Client: The target is a DUF4926 domain-containing protein from Cyanobacteriota: MSRVSDRPQTAVPSACHIQLAEVMELNDPNQAWQVRSGTVVLCRIVDGVQQCFFTAHAGEVIFGVPTQDSELVAIAIEPATITAIS

The starting binder is an antibody Fv: VH: EVQLVQSGAEVKKPGSSVKVSCKASGGTFSRFRISWVRQAPGQGLEWMGVILTIISLTNYAQKFQGRVTITADESTSTAYMELSSLRSEDTAVYYCARADSKSYTLDSWGQGTLVTVSS VL: NFMLTQPHSVSESPGKTVTISCTRSSGSIDKNSVQWYQQRPGSAPTTVIYENSKRPSGVPDRFSGSIDSSSNSASLTISGLKTEDEADYYCQSADSSRFLEVFGGGTKLTVL

Predicted starting complex, target first:
């Protein structure tokens, strides 16, 4: 059953390209991302002190947090593409 | 308002190593990128390498690969550059500088550290 | 792995205008922003232009930067030259995909 032309495309997630050593803020708790390629390290920053606690590879999902709780960042340790998911 | 203060001048023998410190004040050190740039007498600026302090991620110029090690100590807000197997041509002023996260603009420079390598 | 090429020296009279070029050897000059640093003898470099054409606070508006995509180059232009502008000038860019930086070879400006 081919119906590519008839199927409405739901909202296509935005892609973000994260260059090596680039830092991306994860400060929206309503936004999740899926790693499509590359590798990012997740770090939280509390009172200026960082704790890096997870390495996300292709296929893995990462979630934002409220800024009031802590700062959460993703850091590409190889060039990465991630896409927004709801 | 970021300030970078480097360790004092050093005189070294060939074959030894030197470790230059770069203490930061102002800003949030865990957010910094620190580049190291040297300048031999009468010569131009030569990029040596960079560290992203939050995860200690480094990259080095090919010329220095294997001889240079750049590190950061979050607890003291200090970056370090160590150059091993020193030769007379390593005589230079060594600078640290903070690189902007987007453009790599070196927007704060240390005062420089003269390293003299002589027998 | 690109290089930035600058003229070795330029000279011009006080009150005149000088332009210092910075040519990228491979890849587009537009891919990464270009910075310009001034260095006087015995001093650390200071930024006079960043992000191609922006001036830090305290840098006179007679310093300007531009990009020419057709020649794959950046330029630093100093108008109304003063004797205090006599210094070495370096362009710099990055390859942000590789987490590395590149400096031009430097240009000695003499104000005669």
């Amino acid at each position: 059953m081919s119906r590519v032309s008839d199927r409405p495309q739901t909202a296509v997630p935005s892609a973000c390209h994260i260059q090596l050593a680039e830092v991306m803020e994860l400060n929206d708790p309503n936004q999740a991302w899926q790693v499509r390629s590359g590798t990012v390290v997740l770090c939280r920053i509390v009172d200026g002190v960082q704790q890096c606690f997870f390495t996300a590879h292709a296929g893995e999902v990462i979630f934002g947090v409220p800024t009031q709780d802590s700062e959460l960042v993703a850091i590409a340790i190889e060039p990465a593409t991630i896409t927004a998911i709801s | 308002e970021v300030q970078l203060v480097q360790s004092g001048a050093e005189v070294k023998k060939p074959g030894s190593s030197v470790k230059v410190s770069c203490k930061a004040s102002g800003g949030t050190f865990s957010r910094f990128r620190i580049s190291w740039v040297r300048q031999a007498p009468g010569q131009g600026l030569e990029w040596m390498g960079v560290i992203l302090t939050i995860i200690s991620l480094t990259n080095y110029a090919q010329k220095f690969q294997g001889r240079v090690t750049i590190t950061a100590d979050e607890s003291t807000s200090t970056a370090y550059m160590e150059l091993s197997s020193l030769r007379s041509e390593d005589t230079a002023v060594y600078y640290c500088a903070r690189a902007d996260s987007k453009s790599y603009t070196l927007d704060s420079w240390g005062q420089g550290t003269l390293v003299t390598v002589s027998s | 792995n690109f290089m930035l090429t600058q003229p070795h020296s330029v000279s011009e009279s006080p009150g005149k205008t000088v332009t210092i070029s910075c040519t990228r050897s491979s890849g587009s000059i537009d891919k990464n922003s270009v910075q310009w640093y001034q260095q006087r003898p015995g001093s650390a470099p200071t930024t006079v232009i960043y992000e191609n054409s922006k001036r830090p606070s305290g840098v006179p508006d007679r310093f300007s930067g531009s990009i020419d995509s057709s020649s794959n180059s950046a330029s630093l232009t100093i108008s109304g030259l003063k004797t205090e502008d006599e210094a070495d000038y370096y362009c710099q860019s990055a390859d942000s995909s590789r987490f590395l930086e590149v400096f031009g070879g430097g240009t000695k400006l003499t104000v005669l």

How does it sit?

Consultant: All structures and outcomes here are computed predictions, with no experiment to confirm them. Numbering is sequential along each chain.

In CDR-H2, heavy Ile54 lies against target Cys43, Ile45, Gln50 and Ile75, while heavy Leu52, Ile55 and Leu57 add nonpolar contacts nearby. In CDR-H1, heavy Arg31 forms a salt bridge with target Glu71, and heavy Arg33 hydrogen-bonds to the backbone of target Ala21. From CDR-L3, light Phe99 covers target Leu20 and Ala21.

Client: With that as the reference, what does heavy Lys102→Arg do?

Consultant: Predicted affinity is lower. This CDR-H3 lysine has no steady partner, whereas arginine touches target Val23 and forms a salt bridge with target Glu25. Those added contacts do not explain the decline.

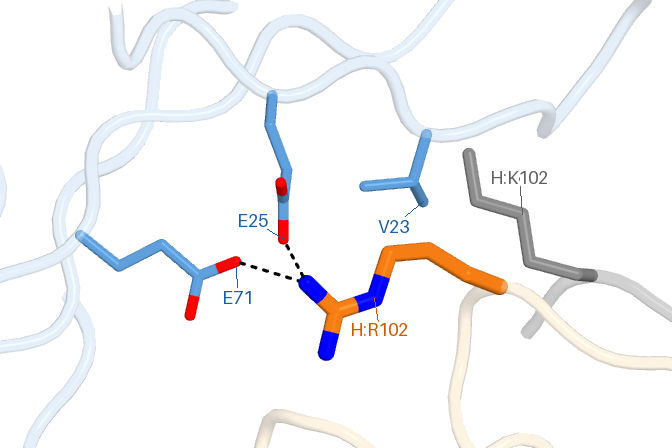
Heavy Lys102→Arg, with the old side chain gray, the new one orange, and target Val23, Glu25 and Glu71 blue. Throughout, dashed lines are the polar contacts of just the one model drawn; the description keeps to bonds found in a majority of the models.

Client: And heavy Arg31→Lys?

Consultant: This mutant is expected to be a weaker binder. Lysine keeps the contacts with target Ile45 and Glu71, but heavy Glu74 leaves target Gln50, and light Ser96 loses its hydrogen bond to target Gln19. The cost may be indirect.

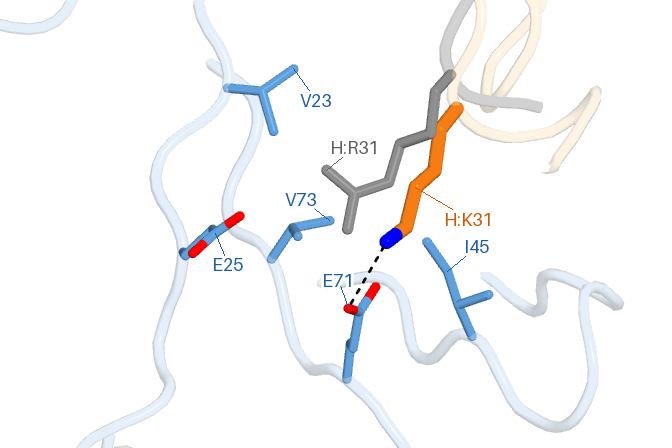
Heavy Arg31→Lys near target Glu25, Ile45 and Glu71.

Client: What about heavy Arg33→Met?

Consultant: Predicted affinity is far lower, and the binder cannot be placed reliably. Methionine's side chain cannot donate arginine's hydrogen bond to the backbone of target Ala21, which may be an anchor.

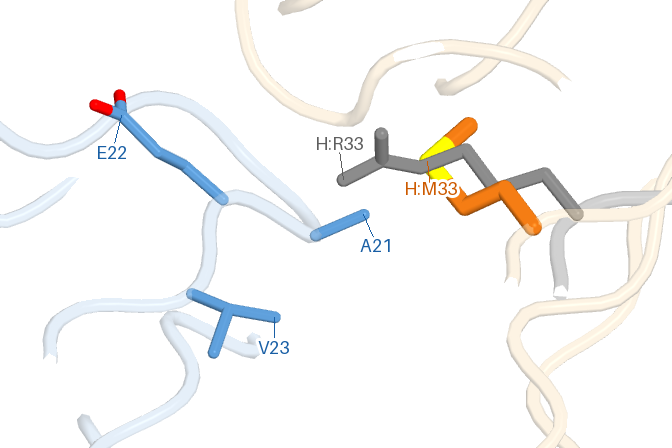
Heavy Arg33→Met beside target Ala21, Glu22 and Val23.

Client: How does heavy Ser101→Asn fare?

Consultant: It is expected to be a stronger binder and becomes the reference. Serine has no lasting contact, but the longer asparagine reaches target Val23. Heavy Lys102 also gains a salt bridge with target Glu71. These gains apparently outweigh a lost backbone hydrogen bond between heavy Ile54 and target Gln50.

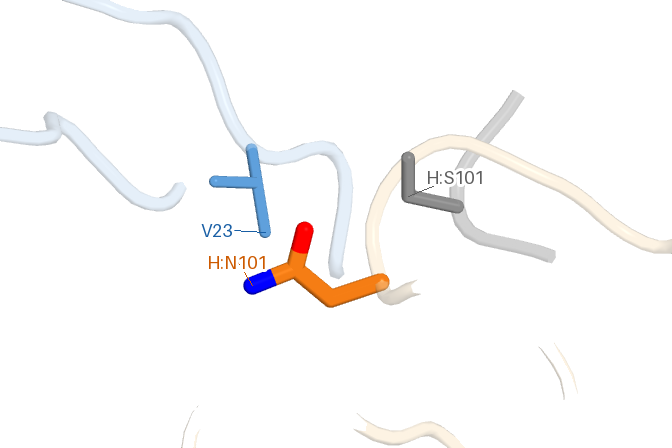
Heavy Ser101→Asn beside target Val23.

Client: What comes of heavy Arg33→Met/Asn101→Val?

Consultant: A much weaker binder is expected, with no dependable placement. The mutations remove the donor to target Ala21 and alter the side chain against target Val23. Methionine is already damaging alone, so valine's effect is unclear.

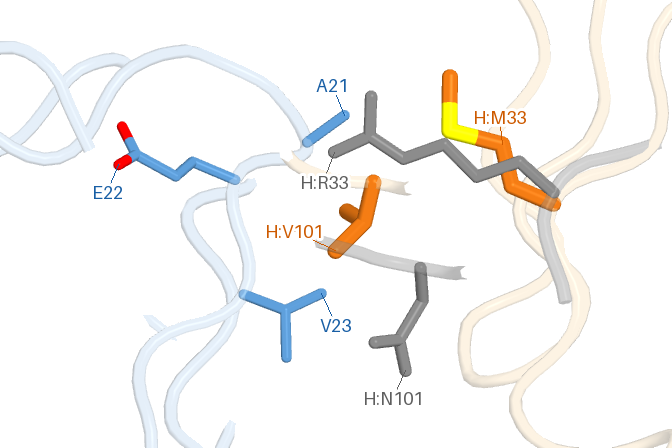
Heavy Arg33→Met/Asn101→Val with target Ala21, Glu22 and Val23.

Client: And heavy Leu57→Met?

Consultant: Predicted affinity is higher, and the mutation joins the reference. Leucine touches target Ala21, while methionine also reaches target Leu20. Its longer, flexible chain probably follows this nonpolar surface better.

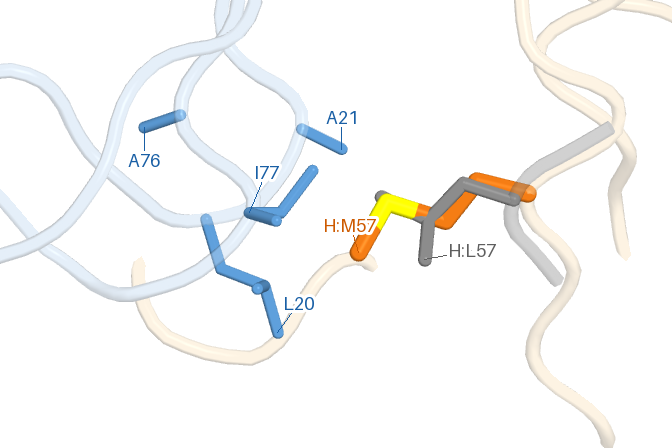
Heavy Leu57→Met near target Leu20, Ala21 and Ile77.

Client: What about heavy Ser30→Lys/light Ser97→Ile?

Consultant: The pair has far lower predicted affinity. In the reference, heavy Ser30 rests on target Gln50, and light Ser97 only grazes target Gln19 and Leu20. The mutant's position is uncertain, and neither mutation can be singled out.

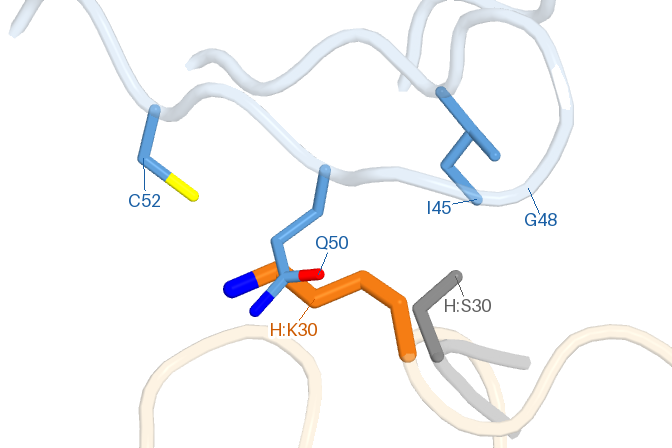
Heavy Ser30→Lys near target Ile45, Gly48 and Gln50.

Client: How does heavy Arg31→Lys behave in the current reference?

Consultant: It is expected to be a much weaker binder. Lysine retains target Ile45 and Glu71 and adds a salt bridge with target Glu25. However, heavy Lys102 stops packing against target Val23 and Glu25, and heavy Thr28 leaves target Gly48. The extra charge pair seems not to repay those losses.

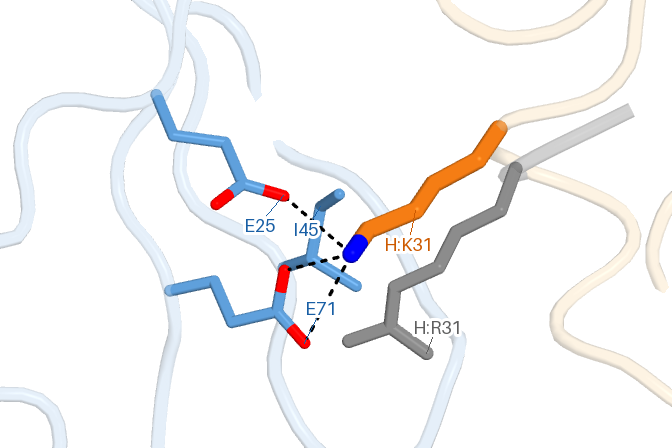
Heavy Arg31→Lys with target Glu25, Ile45 and Glu71.

Client: And heavy Asn101→Gly/light Phe99→Val?

Consultant: Predicted affinity drops sharply, and no trustworthy complex emerges. Glycine removes the side chain against target Val23, and valine offers less surface to target Leu20 and Ala21. Either loss could contribute.

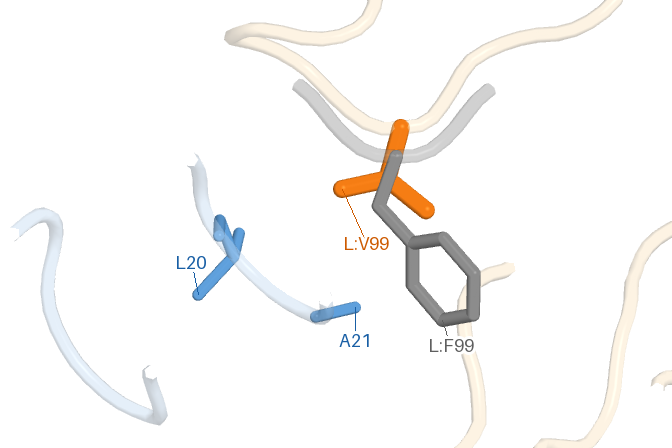
Light Phe99→Val beside target Leu20 and Ala21.

Client: What does light Ser96→Leu do?

Consultant: It makes predicted affinity much lower. Serine only brushes target Gln19 and Leu20 in this reference. Leucine may crowd the loop, but without a reliable structure that remains a guess.

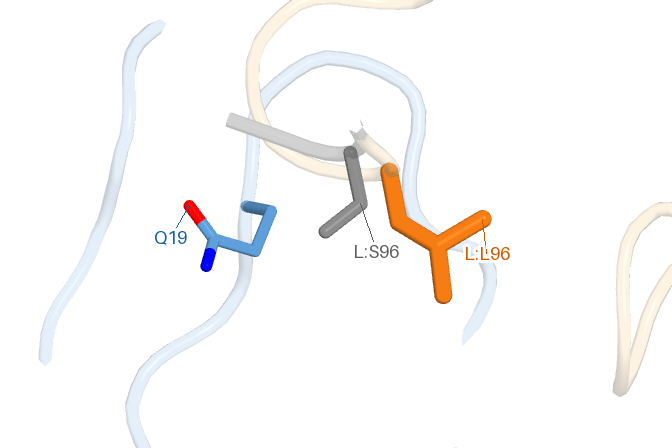
Light Ser96→Leu beside target Gln19.

Client: And heavy Ser30→Asn/light Ser96→Leu?

Consultant: Again a far weaker binder is expected, with its placement unresolved. The light mutation alone could account for that, so whether asparagine suits the spot beside target Gln50 is unknown.

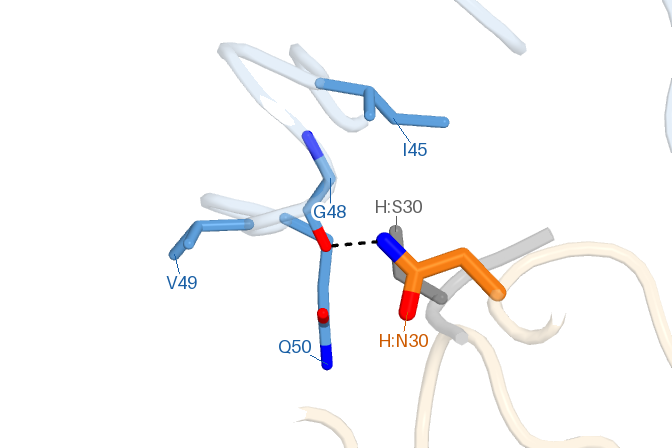
Heavy Ser30→Asn near target Ile45, Gly48, Val49 and Gln50.

Client: How about light Phe99→Leu?

Consultant: Predicted affinity is much lower, with no convincing binding arrangement. Leucine is still hydrophobic, which suggests that target Leu20 and Ala21 need the breadth or flat shape of the phenylalanine ring.

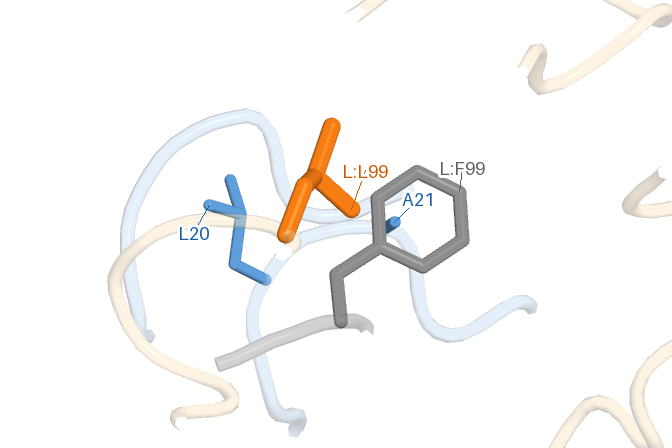
Light Phe99→Leu with target Leu20 and Ala21.

Client: What happens with heavy Arg33→Leu/Ile54→Leu?

Consultant: This is expected to be a far weaker binder, and its contacts cannot be trusted. Heavy Leu33, like methionine, has no side-chain donor for target Ala21. Different branching at heavy 54 might also disturb the fit around target Ile45 and Ile75, but the effects are not separated.

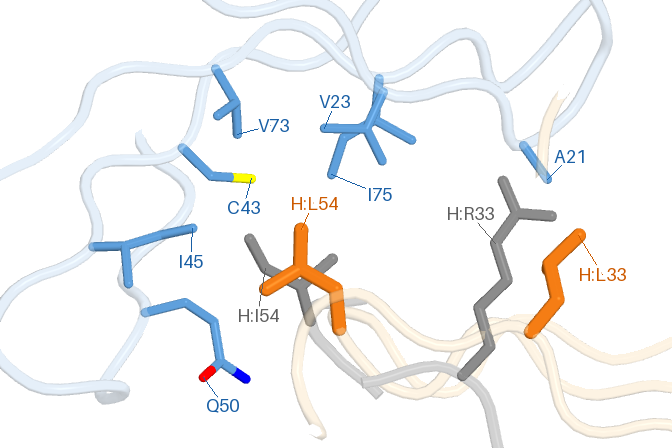
Heavy Arg33→Leu/Ile54→Leu with target Ala21, Cys43, Ile45, Gln50 and Ile75.

Client: And heavy Lys102→Arg/light Arg98→Tyr?

Consultant: Predicted affinity falls steeply, leaving the binding geometry uncertain. In the reference, heavy Lys102 touches target Val23 and pairs with target Glu25 and Glu71, while light Arg98 just skims target Leu20. Disturbed salt bridges are a plausible cause, though this pair alone cannot show it.

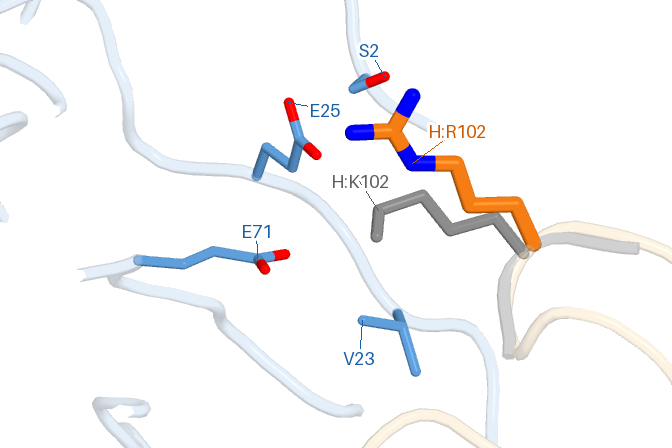
Heavy Lys102→Arg near target Val23, Glu25 and Glu71.

Client: What about heavy Ser30→Leu/Arg31→Lys?

Consultant: Predicted affinity is higher, and both mutations enter the reference. Where serine touches only target Gln50, leucine spreads across target Ile45, Gly48, Val49 and Gln50. Lysine keeps arginine's partners and adds target Glu25. Heavy Ile54 and Glu74 gain hydrogen bonds to target Gln50, and heavy Asn101 reaches target Glu22, though some packing elsewhere is lost.

Since the lysine alone is harmful on the same background, leucine appears to make the difference, probably by burying nonpolar surface. Its effect alongside the original arginine is unknown.

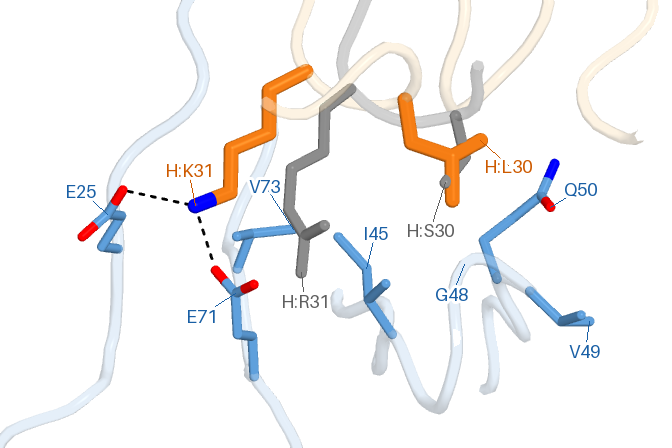
Heavy Ser30→Leu/Arg31→Lys with target Glu25, Ile45, Gly48, Val49, Gln50 and Glu71.

Client: And light Arg98→Tyr by itself?

Consultant: Predicted affinity is essentially unchanged, so the reference keeps arginine. Both side chains make only glancing contact with target Leu20. This points toward heavy Lys102→Arg as the problem in the earlier pair, although the background differs.

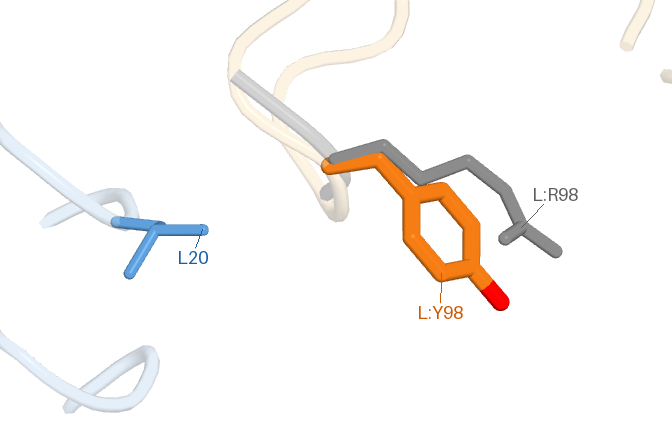
Light Arg98→Tyr beside target Leu20.

Client: What does heavy Leu52→Glu do?

Consultant: The mutant is expected to be a much weaker binder. Leucine lies on target Ala21 and Val23, whereas with glutamate the binder sits differently and the side chain scarcely reaches target Ile77. Burying a charge against that nonpolar patch is probably too costly.

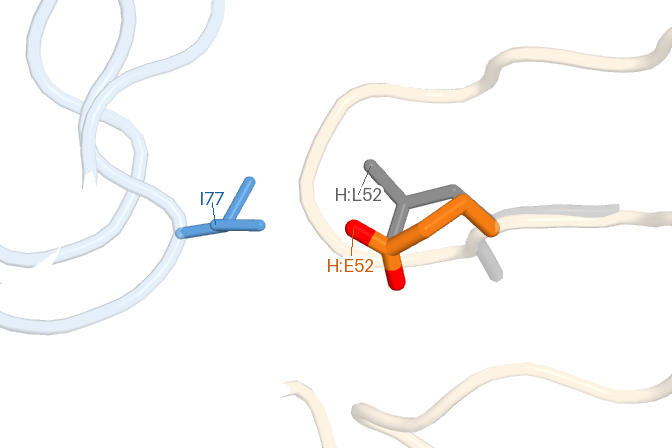
Heavy Leu52→Glu with target Ile77.

Client: Which design is best overall?

Consultant: The one carrying heavy Ser30→Leu/Arg31→Lys/Leu57→Met/Ser101→Asn, with the light chain unchanged. Its predicted affinity is far higher than the starting design's, and its interface is modelled with confidence.

Its sequence is: VH: EVQLVQSGAEVKKPGSSVKVSCKASGGTFLKFRISWVRQAPGQGLEWMGVILTIISMTNYAQKFQGRVTITADESTSTAYMELSSLRSEDTAVYYCARADNKSYTLDSWGQGTLVTVSS VL: NFMLTQPHSVSESPGKTVTISCTRSSGSIDKNSVQWYQQRPGSAPTTVIYENSKRPSGVPDRFSGSIDSSSNSASLTISGLKTEDEADYYCQSADSSRFLEVFGGGTKLTVL

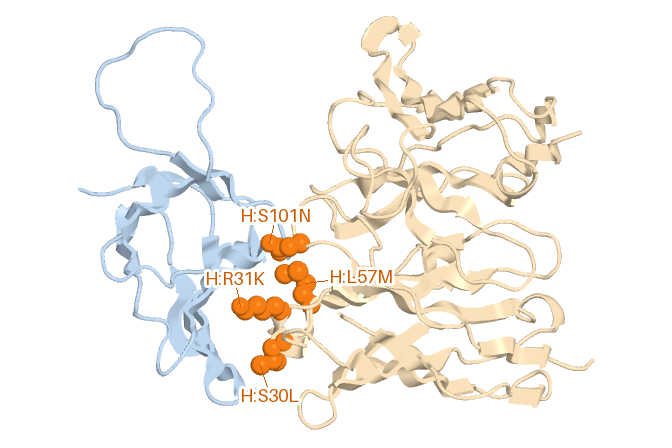
The final complex, with the target pale blue, the binder pale orange and the mutated side chains as orange spheres.

Client: So what does this target want from a binder?

Consultant: The predictions favor hydrophobic cover on two patches. Heavy Leu30, Ile54 and Ile55 cover the area around target Ile45, Gln50 and Ile75. Heavy Leu52, the flexible heavy Met57 and the aromatic light Phe99 cover target Leu20, Ala21 and Val23.

They also favor hydrogen bonds to the target backbone, from heavy Arg33 to target Ala21 and heavy Asn101 to target Val23, and positive charges facing the glutamates. In the final design, heavy Lys102 pairs with target Glu22, and heavy Lys31, favored only alongside heavy Leu30, pairs with target Glu25 and Glu71.

They argue against losing the donor at heavy 33, an acid at heavy 52, arginine at heavy 102, and leucine in place of the small light Ser96 or the ring of light Phe99. An added salt bridge alone does not ensure higher predicted affinity.